# Fitting a minibinder to a helix and strand of Hcp

The target is Hcp, a type VI secretion system needle protein from Flavobacteriaceae. Its site mixes nonpolar side chains with polar groups and exposed backbone, so a binder must cover greasy surface without burying polar atoms that have no partner.

Target sequence: MSFLSQLEINDKKYKILECTFDFDQPLDDSGRPSGRPRGGIILLTLEFTNETNLLTWMVSPTQQEDGKVTFFRQDGMSKMLSIEFTKAYCAKLSGYFNHTGNQPLKLRIKITAEEMNLNNVPFKNNWPVKQ

Starting binder, 77 residues: SKLIIREAKAELMSFARLFIDEFRKLTGDPNVEKYIELEFKDVTNYNPDTGTGIVTLTIRHAGDVIPLEFEVDLSNN

Folding the sequences together gives this model.
Amino acid sequence: MSFLSQLEINDKKYKILECTFDFDQPLDDSGRPSGRPRGGIILLTLEFTNETNLLTWMVSPTQQEDGKVTFFRQDGMSKMLSIEFTKAYCAKLSGYFNHTGNQPLKLRIKITAEEMNLNNVPFKNNWPVKQ
Amino acid sequence: SKLIIREAKAELMSFARLFIDEFRKLTGDPNVEKYIELEFKDVTNYNPDTGTGIVTLTIRHAGDVIPLEFEVDLSNN
């Protein structure tokens, strides 16, 4: 079974090749939760398509974007996983090129978001009012 | 293998010019390139299983540091 995956920002769609996200929770000395869960970081590997909107986002210290990561079932009938993010910055961007092949140029980006919903499970960071 | 690295650097620089253009738009400075520092780092993180390494171009502007990483295939050298 294979999945179609995409990132959507401002009516632009990007093909996702890899996606990683995690959440963690601080623990006390006895190994029990001692604080709020932390998260809101998504690591993506995308096909690069020559438009520069992601570069604009990366270089701006203040530009926030809303967007969505979607993984579809192979049958195309329903979503397998949806991650909606709000008030997000692009914290890192890298390019990958394989000179000896015809492989597409890939971008890896790190997104840090104030708010996220994973299939309707909400998460919110407690960021300061000015960033 | 020197030709592969030279061509990768040319592609990397072409990609970096897209970043420079975005900095120019952000700052409104047509001479922004004079204040941007570019540093290449040839082939790091060589992976003998795949024959690949990383060429890095680091862009520095006004205290900001933006690393660009380009993977190259050296297996046919």

Each step mutates the baseline, the best design so far. Every structure here, like every gain, loss or tie, is computed rather than measured.

## The binder's first helix

Step 1. What is the call on leucine in place of Phe19: keep, cut or indifferent?

Prediction: Keep; computed binding improves greatly. Phe19 touches target Leu55, Val59 and Leu93, whereas leucine touches only Leu55. However, binder Phe15 now reaches target Leu55, and binder Leu26 reaches target Pro61. The smaller side chain may let the helix settle better. Leu19 joins the baseline.

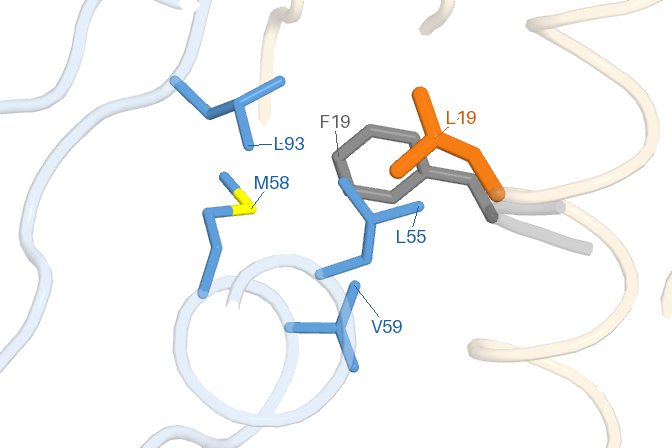
Leucine (new, orange) in place of Phe19 (old, gray), with target Leu55, Met58, Val59 and Leu93 in blue. In every panel, a dashed line is a polar contact in that particular model; the discussion ignores those that don't recur across predictions.

Step 2. Does aspartate in place of Leu26 make binding worse than the baseline's?

Prediction: Yes, far worse in the model. Leucine rests against target Val59, Ser60 and Pro61, while the variant cannot be placed reliably. A carboxylate may be costly in these surroundings. Leu26 stays.

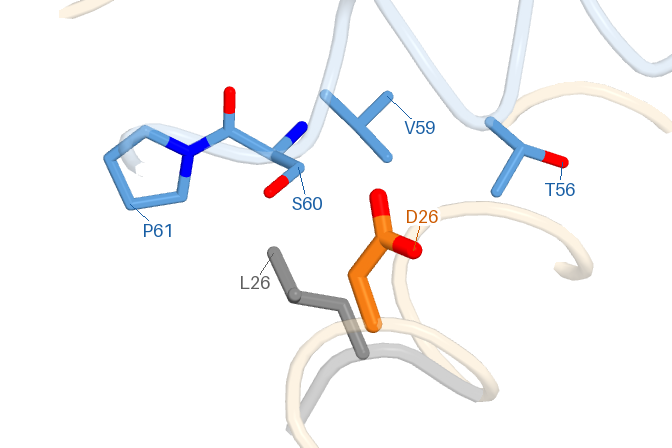
Aspartate in place of Leu26, overlaid on the baseline pose, with target Thr56, Val59, Ser60 and Pro61.

Step 3. Suppose the helix has alanine in place of Glu22. Is that an upgrade?

Prediction: No, a large downgrade. Glutamate contacts target Leu55, Thr56 and Val59, hydrogen-bonding to Thr56. Alanine loses that bond and the Val59 contact, and the binder shifts, suggesting that glutamate helps position this baseline. Glu22 stays.

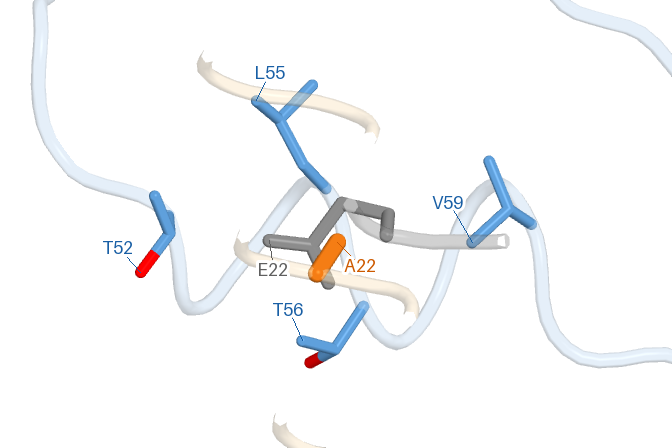
Alanine in place of Glu22, beside target Thr52, Leu55, Thr56 and Val59.

Step 4. Keep, cut or indifferent: asparagine in place of Phe15?

Prediction: Cut; expected binding falls sharply. The ring sits among target Phe48, Leu55, Phe97, Leu105 and Leu107. With asparagine, no dependable bound arrangement emerges, probably because a small polar amide cannot cover this hydrophobic patch.

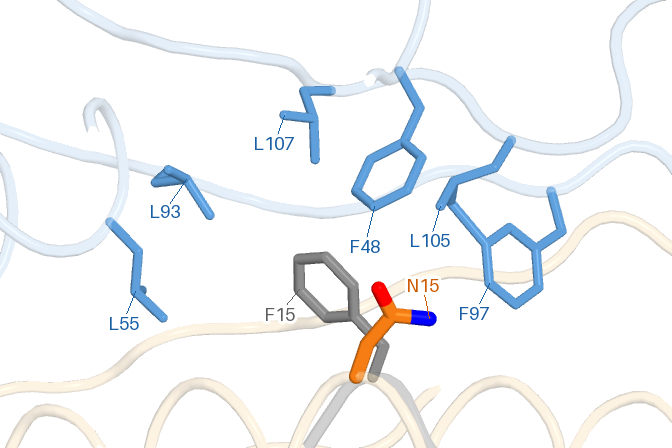
Asparagine in place of Phe15, with target Phe48, Leu55, Leu93, Phe97, Leu105 and Leu107.

## The helix and the third strand together

Step 5. With alanine in place of Glu22 and arginine in place of Asp64, is binding worse?

Prediction: No, it is modelled as better. Ala22 keeps only target Leu55, giving up the Thr56 hydrogen bond. On the binder's third strand, Asp64 has no lasting contact, but arginine lies against target Val59 and hydrogen-bonds to the backbone of Met58, Ser60 and Cys90. Since Ala22 alone hurts, the mutation at 64 apparently more than compensates, though it is never tested alone. Both enter the baseline.

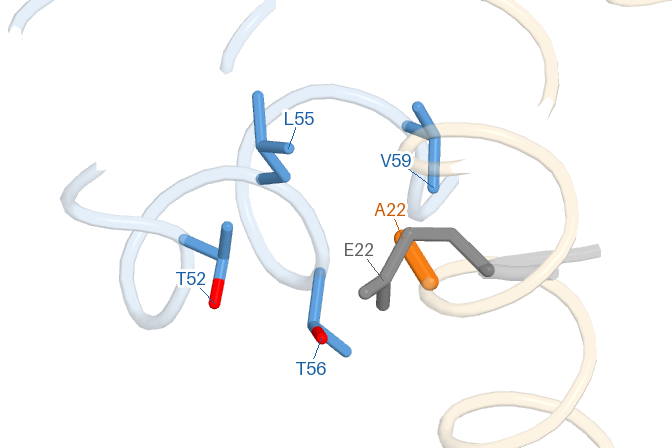
Alanine in place of Glu22 in the double mutant, with target Thr52, Leu55, Thr56 and Val59.

Step 6. Would histidine in place of Arg64, together with alanine in place of Asp73, be an upgrade?

Prediction: No, a downgrade. Histidine still touches target Val59 but trades arginine's hydrogen bonds for bonding to the Val59 backbone. Farther along the binder strand, Asp73 grazes target His99 and Thr100, and alanine only His99. The shorter, mostly neutral histidine is a plausible cause, but neither mutation is isolated. Both are dropped.

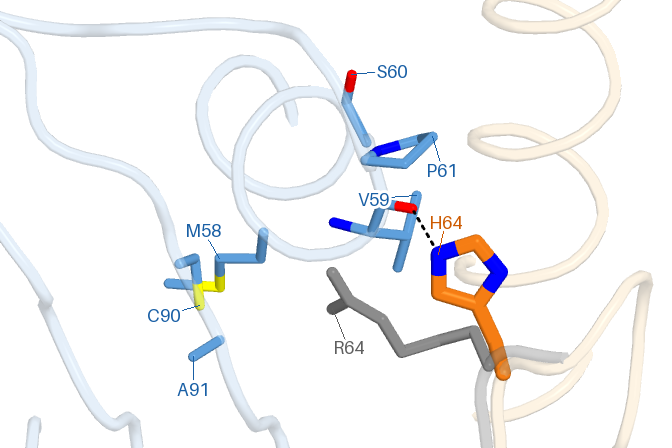
Histidine in place of Arg64, near target Met58 through Pro61, Cys90 and Ala91.

Step 7. What is the call on leucine in place of Glu11 plus valine in place of Phe15?

Prediction: Cut; computed binding worsens. At helix position 11, either residue touches target Phe97. Val15 retains target Phe48 and Leu105 but loses Phe97 and Leu107. Reduced hydrophobic coverage could explain the decline, although Leu11 may contribute.

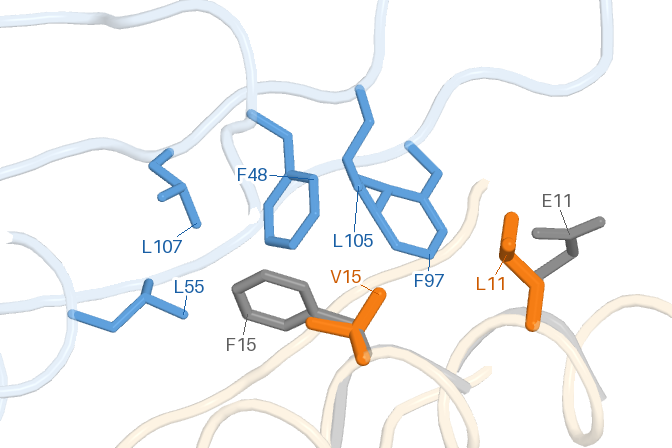
Valine in place of Phe15 and leucine in place of Glu11, with target Phe48, Leu55, Phe97, Leu105 and Leu107.

Step 8. Is the variant with isoleucine in place of Leu19 worse than the baseline?

Prediction: No, they are comparable. Contact moves from target Leu55 to Val59, apparently an even exchange for two nonpolar side chains of equal size. Leu19 stays.

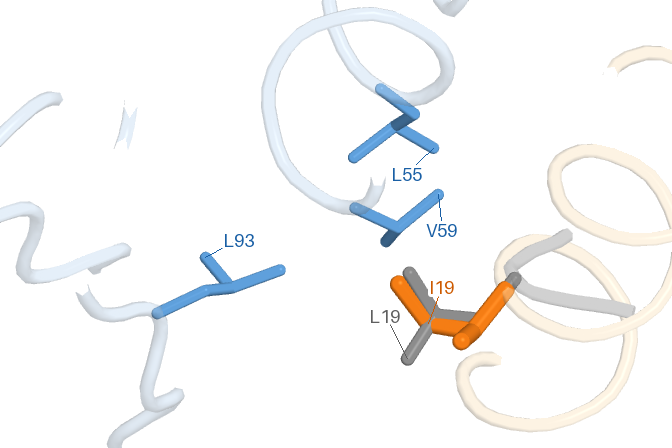
Isoleucine in place of Leu19, beside target Leu55, Val59 and Leu93.

## Around target His99 and Thr100

Step 9. Suppose the strand carries asparagine in place of Asp73. Is that an upgrade?

Prediction: No, more of a wash. Aspartate only brushes target His99 and Thr100, and asparagine makes no persistent contact, so this charge seems unimportant. Asp73 stays.

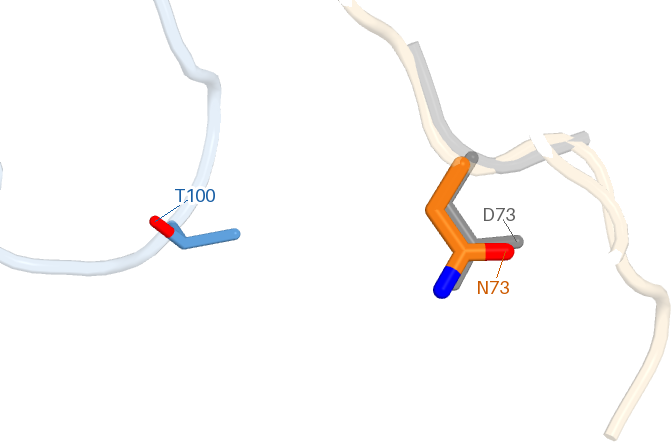
Asparagine in place of Asp73, with target Thr100.

Step 10. Keep, cut or indifferent: arginine in place of Glu7?

Prediction: Indifferent; modelled binding is flat. Neither residue consistently reaches the target from this early helix position, which probably explains why charge reversal is tolerated. Binder Phe15 picks up target Leu55 without evident benefit. Glu7 stays.

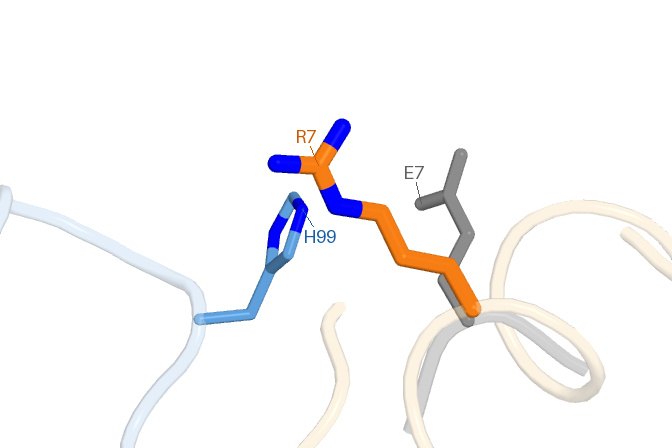
Arginine in place of Glu7, with target His99.

## Along the helix face

Step 11. Does serine in place of Phe15 leave binding worse?

Prediction: Yes, it is expected to be far worse. Phenylalanine contacts target Phe48, Phe97, Leu105 and Leu107, while serine scarcely reaches Leu105. Binder Leu12 and Leu18 also lose their contacts with target Phe97 and Thr52, respectively. As with asparagine and valine, the likely problem is missing nonpolar bulk. Phe15 stays.

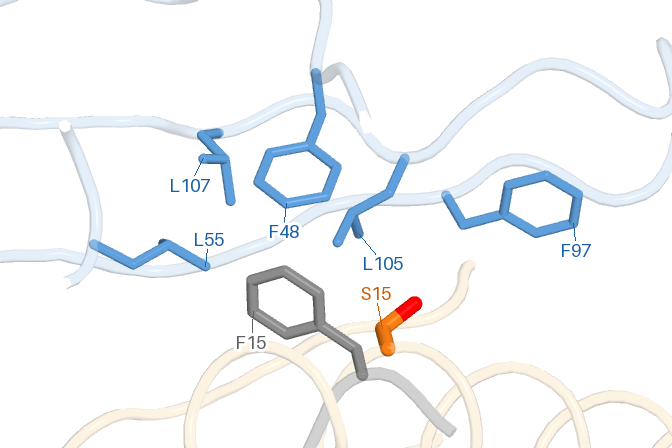
Serine in place of Phe15, with target Phe48, Leu55, Phe97, Leu105 and Leu107.

Step 12. On the present baseline, would aspartate in place of Leu26 be an upgrade?

Prediction: Yes, an upgrade. Leucine lies against target Thr56, Val59 and Ser60; aspartate touches just Ser60 and hydrogen-bonds to it. The same mutation fares very badly in step 2, where the binder still has Glu22 and Asp64. Their replacement may relieve a crowding of negative charge, or Arg64 may secure the pose enough to make leucine's packing dispensable. Asp26 joins the baseline.

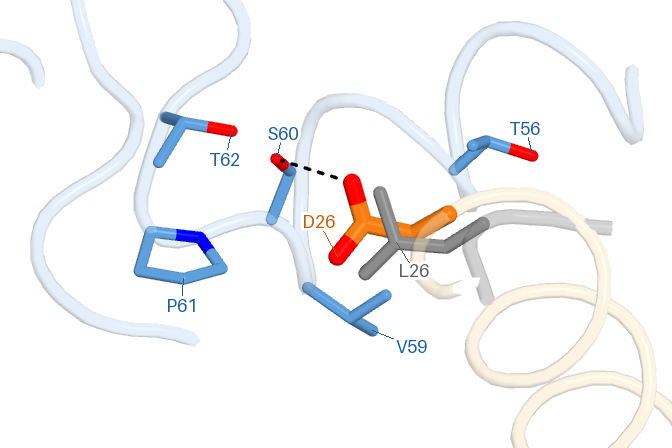
Aspartate in place of Leu26, near target Thr56 and Val59 through Thr62.

## The paired strands and their flanks

Step 13. What is the call on tryptophan in place of Glu69?

Prediction: Indifferent; computed binding holds level. Both residues pair with target Gly95 and Phe97 through backbone hydrogen bonds, which use no side-chain atoms. Tryptophan adds contact with target Ser94 and Tyr96, and the contacts do not explain why this earns nothing. Glu69 stays.

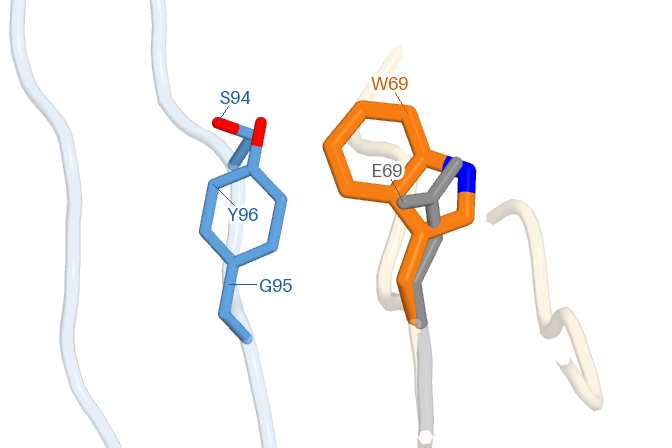
Tryptophan in place of Glu69, beside target Ser94, Gly95 and Tyr96.

Step 14. Is binding worse with isoleucine in place of Phe23?

Prediction: No, it is modelled as comparable. Either side chain reaches target Val59 from the helix, so a ring seems unnecessary. Binder Phe15 and Ala22 lose some packing while Arg64 gains a hydrogen bond to the target's Val59 backbone, changes that may offset each other. Phe23 stays.

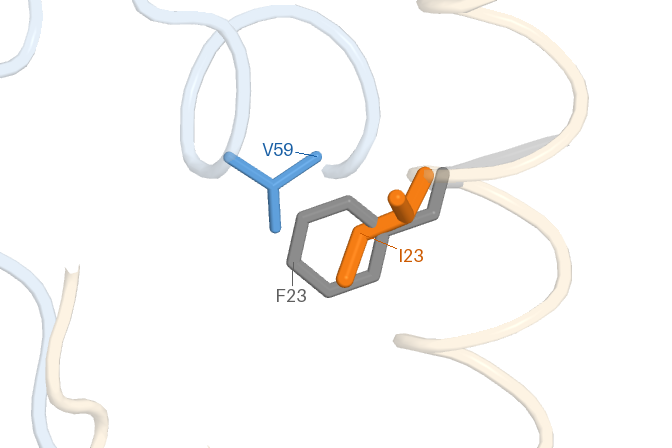
Isoleucine in place of Phe23, with target Val59.

Step 15. Suppose glutamine stands in place of Asp73. Is that an upgrade?

Prediction: No, a wash. Aspartate has no stable contact in this baseline, and the longer glutamine merely skims target Thr100, consistent with a peripheral position. Asp73 stays.

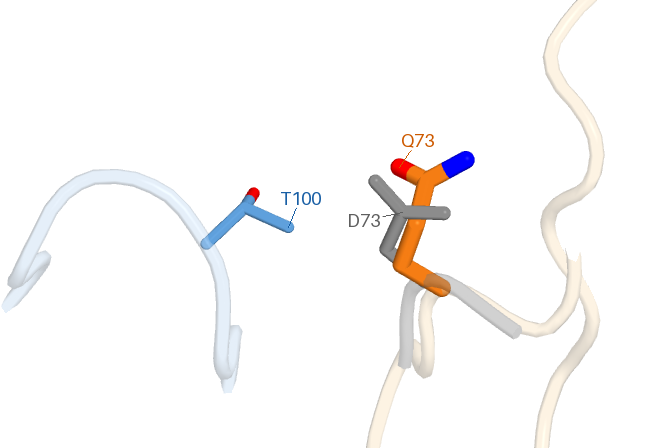
Glutamine in place of Asp73, with target Thr100.

Step 16. Keep, cut or indifferent: lysine in place of Arg64?

Prediction: Indifferent; expected binding is about the same. Lysine keeps the contact with target Val59 but lacks arginine's hydrogen bonds to the Met58 and Cys90 backbone. Those bonds therefore seem dispensable here, and length or positive charge may matter more. Arg64 stays.

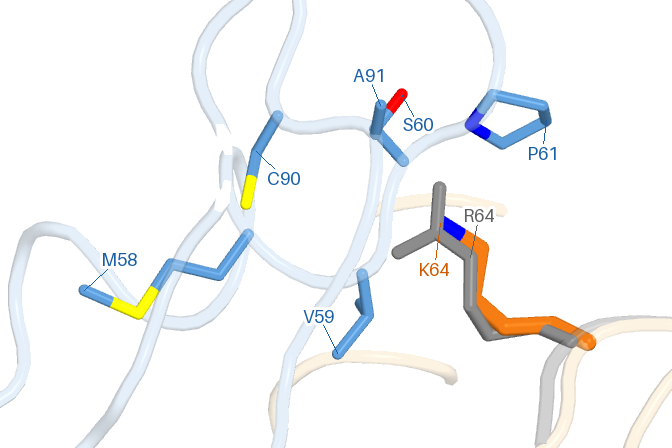
Lysine in place of Arg64, near target Met58 through Pro61, Cys90 and Ala91.

## The whole interface

The best design comes from step 12 and differs from the start by Leu19, Ala22, Asp26 and Arg64. It is predicted to bind far better, with a confidently modelled interface.

Final sequence: SKLIIREAKAELMSFARLLIDAFRKDTGDPNVEKYIELEFKDVTNYNPDTGTGIVTLTIRHAGRVIPLEFEVDLSNN

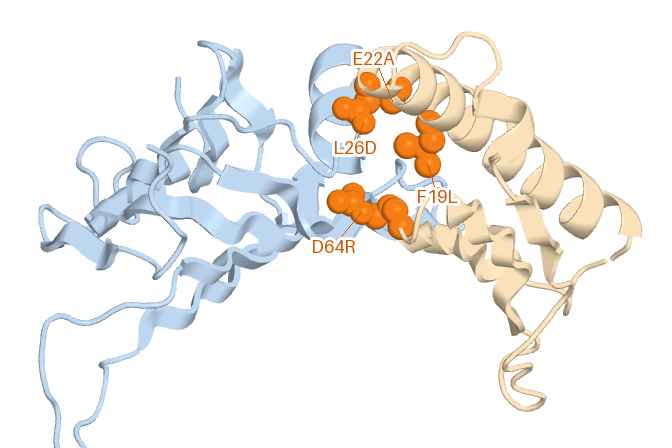
The final complex, with the target pale blue, the binder pale orange and side chains that differ from the start as orange spheres.

The predictions favor a helix that covers the target's hydrophobic patch, alongside a strand whose Pro67, Glu69 and Glu71 pair with the backbone of target Gly95, Phe97 and His99. Binder position 15 calls for a large nonpolar side chain, with phenylalanine the best tried and small polar residues to be avoided. Position 19 prefers leucine or isoleucine to phenylalanine, while position 23 accepts phenylalanine or isoleucine against target Val59.

Near target Val59 and Ser60, the predictions favor a long, positive side chain at binder position 64, arginine or lysine, together with Asp26. Context matters: avoid introducing either Ala22 or Asp26 alone into a binder carrying Glu22 and Asp64. The single mutations tried at binder positions 7, 69 and 73 make little predicted difference.